The starting design was a helical minibinder of 94 residues that lay against its target mainly through its fourth helix, with some help from the first. The target was a RelE/ParE family toxin of a type II toxin-antitoxin system from Burkholderiaceae. None of these binders was made or assayed, so all structures and binding effects are predictions.

Target sequence: MARVELHPDAREDLRQLAKTELEFVKKLLALIQQLNCDPKLRDRLLEHGYGQSDIDVINVKKWLRLYNKERKDLWRFRPLGLGEIGLGHRVFYAYHWRTQCFHILAVVHRNLVDYDSPAHPLAQRIRRAYDGL

Starting binder: HIIEKVDKKYSKLSKSGDLSAIVKHVADALDVLMDMIKDQEKWKKAGRLRVKALAIGKDLEENPNISPRKREEYYDDLEDIHEQMILLFEEVLQ

Computed backbone of the complex, before any changes:
Amino acid sequence: MARVELHPDAREDLRQLAKTELEFVKKLLALIQQLNCDPKLRDRLLEHGYGQSDIDVINVKKWLRLYNKERKDLWRFRPLGLGEIGLGHRVFYAYHWRTQCFHILAVVHRNLVDYDSPAHPLAQRIRRAYDGL
Amino acid sequence: HIIEKVDKKYSKLSKSGDLSAIVKHVADALDVLMDMIKDQEKWKKAGRLRVKALAIGKDLEENPNISPRKREEYYDDLEDIHEQMILLFEEVLQ
């Protein structure tokens, strides 16, 4: 059975977010627990484009620029089921096929994502975490 | 140089929070890209991206009070359009 685990970098992201956005962190941890317990929802983490309905709790996309340039199978989901909390946040993750485990590598707000540079420190951090799986 | 300029302008506009400005930028950049494309399938793909961006722009004009959820959905849609546009630019200029 596949599991969802937090990489140490993502744990640190949550620790920092808890200082100013504790309610979001609590609700996101509950969503992560839901992903651990609900294999149907968890399987959606590999479905590019999932989450188009108003009732969906995640929106899932592949990170295509890194996939096409560097062949890294990196994904992100947007938490949608937390009300108006967390709408601009993204959870970056990868699936490790040998262990059948999803690894959450980062939790960030979209304002920190730099689409004009794969060399951005956040992208480099996520890339390094991916490579260490 | 053109890919770097398009990327940098997108990043600046995205942080500004002005969705309409993002739409205009993306549509303008797609116009430039489409003028460079000789392959019909790539041209059609760029055209579909442009149509999607302009539809967002029209909705923003017609519905000034869109929900926070819809606003973030449009940010995400425009990000996806930008990402695909950059990949097409890279293919064409290669």

Along the fourth helix, the binder's Glu72, Asp76 and Glu79 faced a basic patch formed by the toxin's Lys61, Arg76, Arg90 and Arg110. Farther along, binder Glu83, Ile86 and Leu87 rested on a target helix around Arg65.

The first candidate had glutamate in place of both Asp7 and Lys15, in the first helix. Asp7 had formed a salt bridge with target Arg65 and touched Asp116, while Lys15 grazed target Asn111. Predicted binding was weaker. Both glutamates kept the same partners, so the contacts left the loss unexplained.

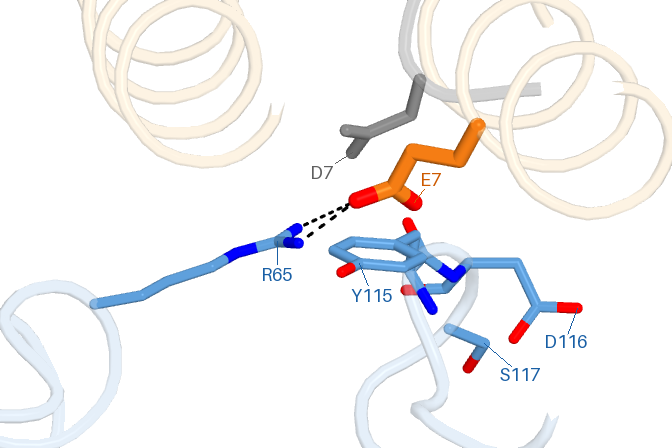
Glutamate in place of Asp7 near target Arg65 and Asp116, with the old side chain gray, the new one orange and target residues blue. Dashes in these pictures mark polar contacts in a single prediction; the discussion ignores those that don't recur across predictions.

Next came threonine in place of Asp76, which had paired with the toxin's Lys61, Arg76 and Arg90. The result was a predicted loss. Threonine hydrogen-bonded to target Arg78 and Arg90, but a neutral hydroxyl was probably a poor substitute for a carboxylate amid so much positive charge.

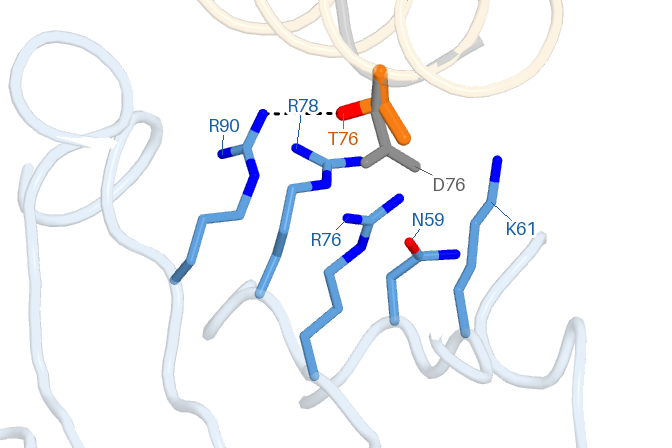
Threonine in place of Asp76, among target Lys61, Arg76, Arg78 and Arg90.

Tyrosine in place of Glu72 was combined with aspartate in place of Glu79. The glutamates had bridged to target Arg110 and Arg90, respectively. Predicted binding hardly moved. The tyrosine lay against target Leu87, Gly88 and Arg110, and the aspartate took over the Arg110 salt bridge, perhaps compensating.

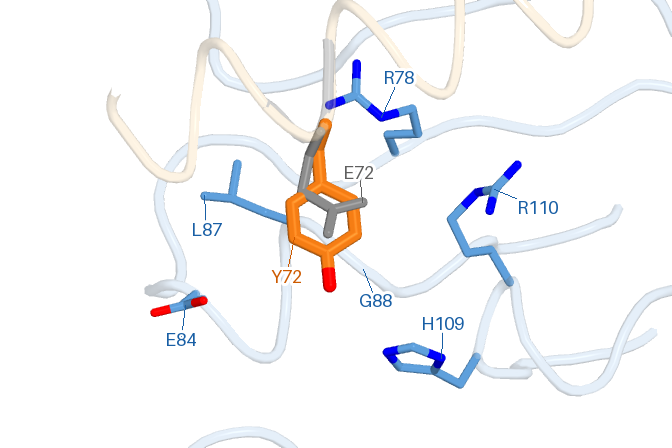
Tyrosine in place of Glu72, beside target Leu87, Gly88 and Arg110.

Aspartate in place of Glu72 shortened a side chain that had touched target Leu87 and Gly88 while pairing with Arg110. This candidate was predicted to bind more tightly and became the working design. The shorter acid engaged both target Arg90 and Arg110, which likely outweighed binder Glu79 losing its own bridge to Arg90.

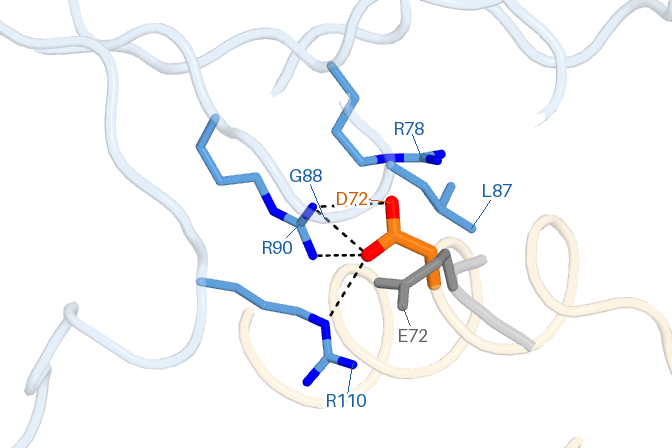
Aspartate in place of Glu72, with target Leu87, Arg90 and Arg110.

On that background came aspartate in place of Glu79, which rested on target Tyr115, and valine in place of Glu90, which paired with target Lys69. The predicted loss was large. Valine found no lasting partner, Asp79 bridged to target Arg90, and binder Asp72 lost its bridge to target Arg110. The nearby acids may have competed, though neither mutation was isolated.

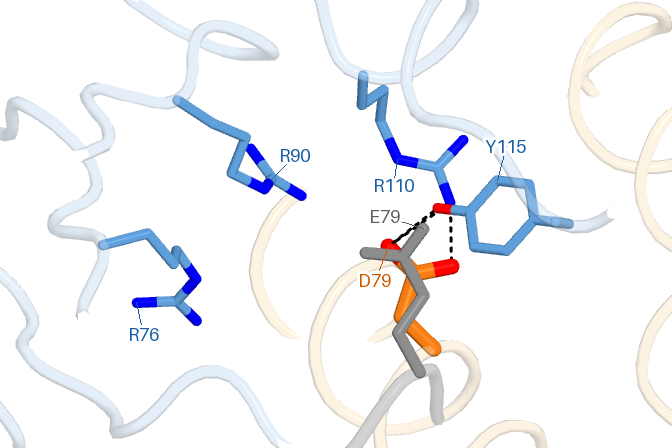
Aspartate in place of Glu79, near target Arg90, Arg110 and Tyr115.

Tryptophan in place of Glu83 replaced a residue hydrogen-bonded to the backbone of target Arg65. Predicted binding was far weaker. The ring lay against the toxin's Trp63, Leu64 and Arg65 without that bond, suggesting that bulk could not replace a well-placed polar group.

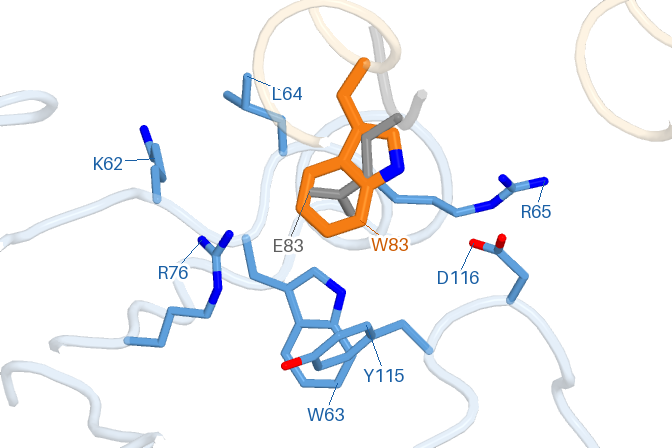
Tryptophan in place of Glu83, beside target Trp63, Leu64 and Arg65.

Glutamate in place of Leu87 put a charge where leucine had leaned on target Leu64, Arg65 and Asn68. By the model, this candidate was about as likely to bind, and it was not kept. Glutamate only brushed the surface and binder Glu90 lost its bridge to target Lys69, so neither original contact seemed essential.

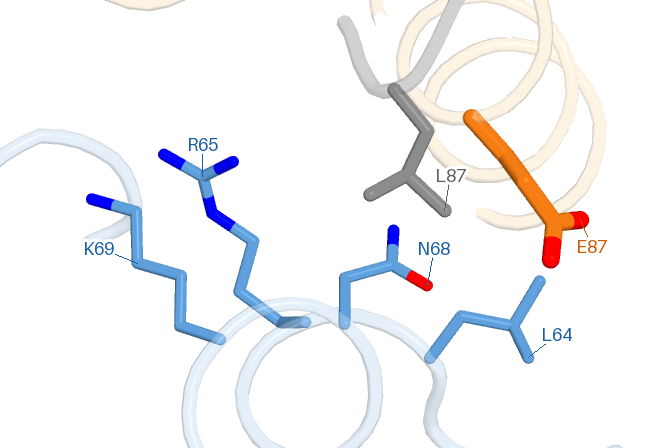
Glutamate in place of Leu87, near target Leu64, Arg65, Asn68 and Lys69.

With tyrosine in place of Asp76, the mutation fell on an acid that now paired with target Lys61, Arg76, Arg78 and Arg90. The candidate was expected to be a weaker binder. Tyrosine covered those residues and hydrogen-bonded to the target backbone at Asn59, Lys61 and Arg76, apparently too little to repay the lost salt bridges.

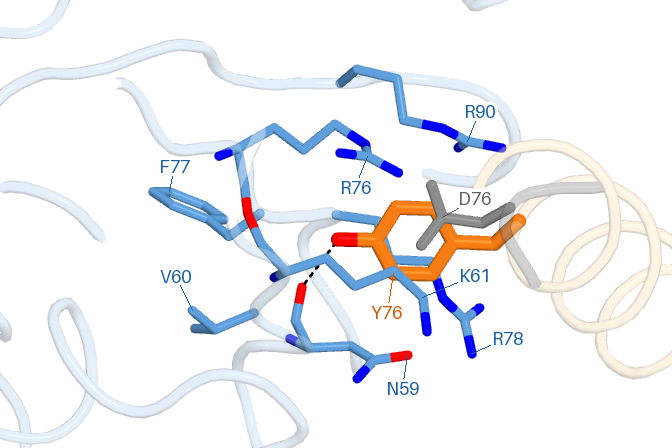
Tyrosine in place of Asp76, among target Asn59, Lys61, Arg76, Arg78 and Arg90.

Glutamate in place of Asp76 offered the same basic cluster the same charge, one methylene farther out. It was predicted to bind far more weakly. No reliable bound arrangement emerged, so I could only infer that reach mattered as well as charge.

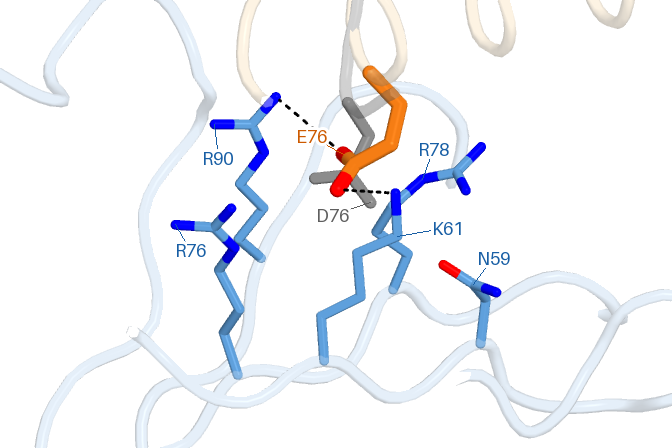
Glutamate in place of Asp76, with target Lys61, Arg76, Arg78 and Arg90.

Glycine in place of Glu79 removed the side chain lying on target Tyr115. A large predicted loss followed, and the binder could not be placed with confidence. Glycine may have both given up that packing and loosened the fourth helix.

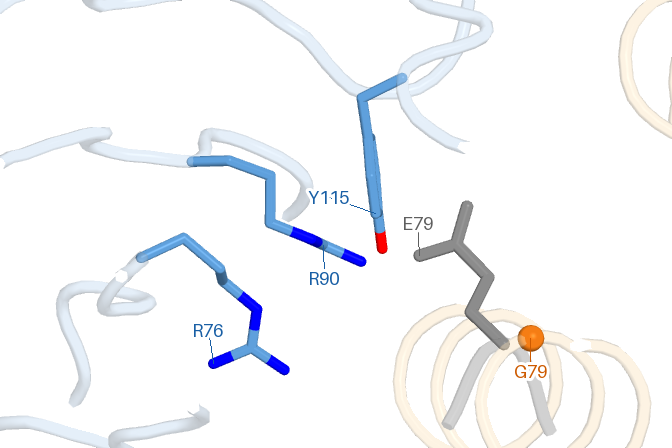
Glycine in place of Glu79, near target Arg76, Arg90 and Tyr115.

Another candidate carried tryptophan in place of Asp77, a salt-bridge partner of target Lys61. The model made it much less likely to bind. Tryptophan found no stable contact, and binder Asp76 lost its bridge to target Arg90, so the disturbance seemed to spread through the charged network.

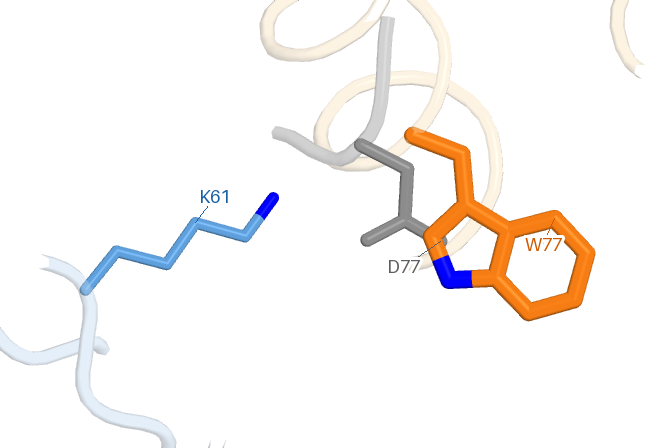
Tryptophan in place of Asp77, beside target Lys61.

Tyrosine in place of Glu73 altered a residue that only skimmed target Arg78. Predicted binding fell steeply. The ring settled on that arginine and hydrogen-bonded to the backbone of target Gly51, but binder Asp77 and Asp80 lost contacts with target Lys61. Accommodating the ring may have shifted the helix.

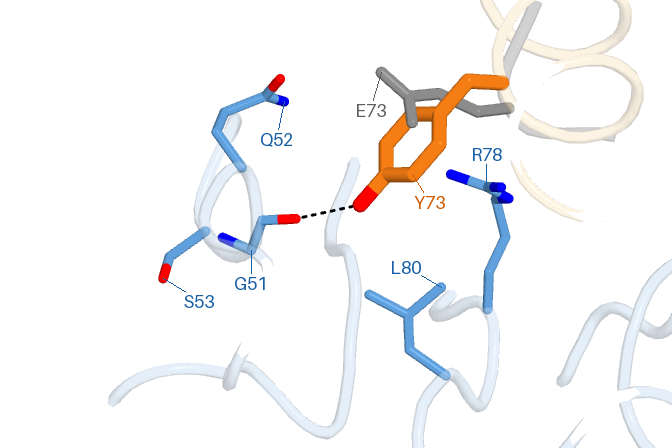
Tyrosine in place of Glu73, near target Gly51 and Arg78.

Back in the first helix, tyrosine went in place of Ser14, which had no persistent contact with the toxin. This brought a predicted gain, and Tyr14 joined Asp72 in the working design. The ring just reached target Arg110, while Asp72 added a backbone hydrogen bond with target Arg90. Such modest changes did not fully explain the gain.

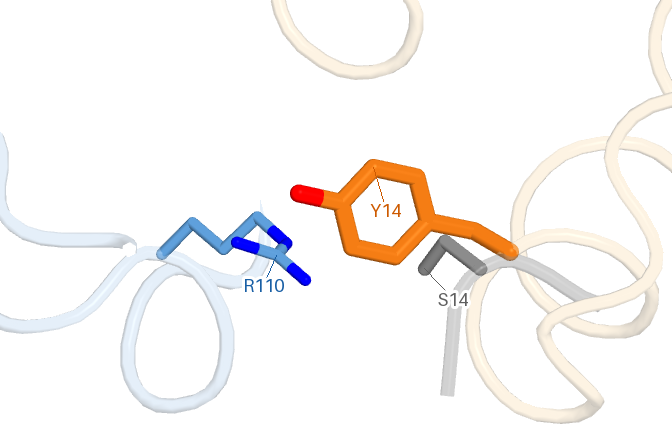
Tyrosine in place of Ser14, beside target Arg110.

Lysine in place of Glu79 reversed the charge resting on target Tyr115. Predicted binding was essentially unchanged, and glutamate stayed. Lysine preserved the packing and paired with target Asp116, suggesting that this position needed a side chain more than a negative charge.

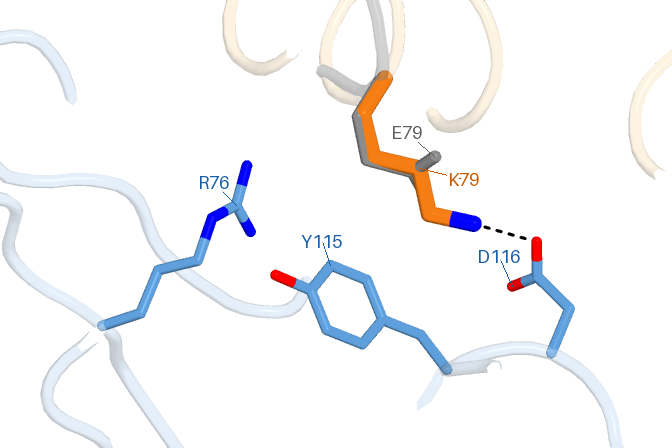
Lysine in place of Glu79, with target Tyr115 and Asp116.

Glutamine in place of Asp76 put a neutral amide where the acid had bridged to target Lys61 and the surrounding arginines. This was expected to be a much weaker binder. Its placement was too uncertain to read contacts from, but added length and lost charge plausibly both counted.

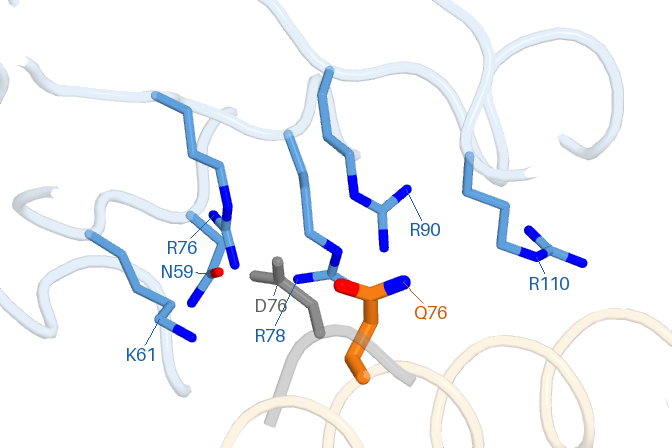
Glutamine in place of Asp76, among target Lys61, Arg76, Arg78 and Arg90.

Glutamine in place of Glu73 came together with tyrosine in place of Glu79, at positions that had grazed target Arg78 and lain on target Tyr115, respectively. The pair was predicted to bind more weakly. Glutamine made only glancing contacts, while the new ring left Tyr115 for the toxin's Trp63 and Arg76. Binder Asp76 also lost its bridge to target Arg78, a possible cause that I could not assign to either mutation.

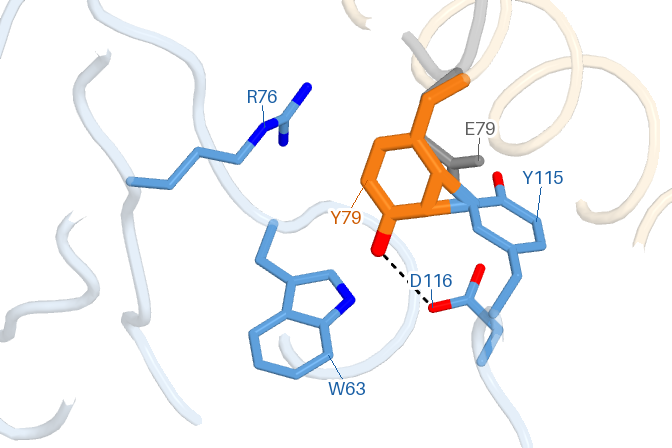
Tyrosine in place of Glu79, near target Trp63, Arg76 and Tyr115.

Aspartate in place of Ser11 changed a first-helix residue hydrogen-bonded to target Asp116. Predicted binding was much weaker. The new carboxylate sat close to the toxin's Asp114 and Asp116, making charge repulsion the likely reason.

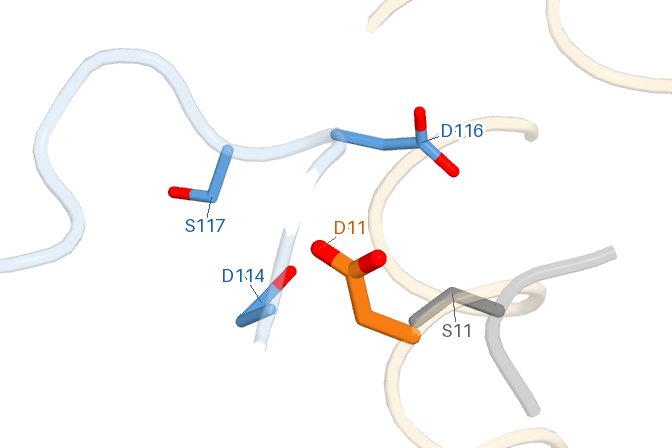
Aspartate in place of Ser11, beside target Asp114 and Asp116.

Phenylalanine in place of Leu30, a second-helix residue with no regular target contact, was paired with glutamine in place of Glu79, which lay on target Tyr115. Predicted binding was stronger, and both were kept. Phe30 stayed off the interface, Gln79 held the packing, and binder Glu90 gained a hydrogen bond to target Asn68. Removing a charge near target Asp116 may have helped, as may altered packing within the binder, but the two mutations were never separated.

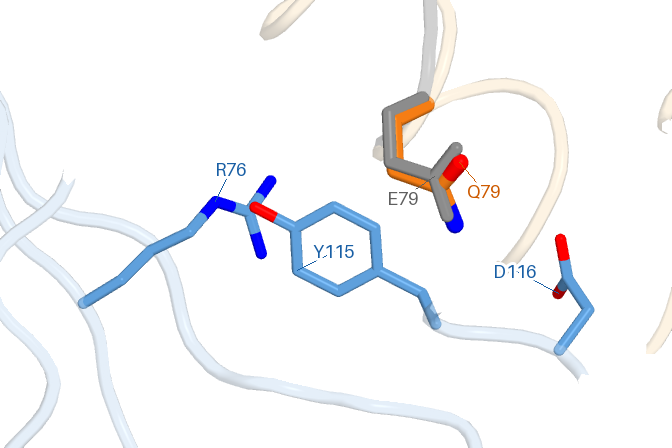
Glutamine in place of Glu79, with target Arg76, Tyr115 and Asp116.

That candidate, carrying Tyr14, Phe30, Asp72 and Gln79, was the best overall and was predicted to bind far more tightly than the starting design.

Final binder: HIIEKVDKKYSKLYKSGDLSAIVKHVADAFDVLMDMIKDQEKWKKAGRLRVKALAIGKDLEENPNISPRKRDEYYDDLQDIHEQMILLFEEVLQ

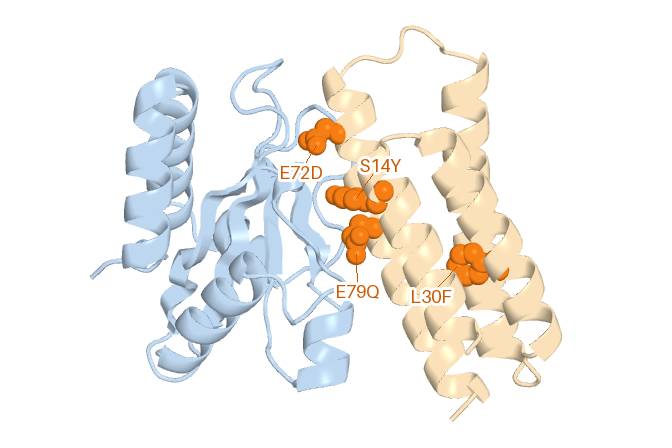
The final complex, with the target pale blue, the binder pale orange and side chains that differ from the start as orange spheres.

Taken together, the predictions favored a helix presenting short acids to the toxin's basic patch. Binder Asp76 was central, pairing with target Lys61, Arg76, Arg78 and Arg90, and no replacement tried matched it, even glutamate. Aspartate was also preferred at binder position 72, reaching target Arg90 and Arg110. The models favored keeping Asp77 against target Lys61 and Glu83 against the target backbone at Leu64 and Arg65, though each was compared only with tryptophan.

Binder position 79 seemed to want a side chain lying on target Tyr115, with no need for an acid, while position 14 favored tyrosine over serine and position 87 tolerated losing its leucine. The things to avoid, by these predictions, were large aromatics at binder positions 73, 76, 77 and 83, glycine at 79, and a negative charge at 11, beside the toxin's Asp114 and Asp116.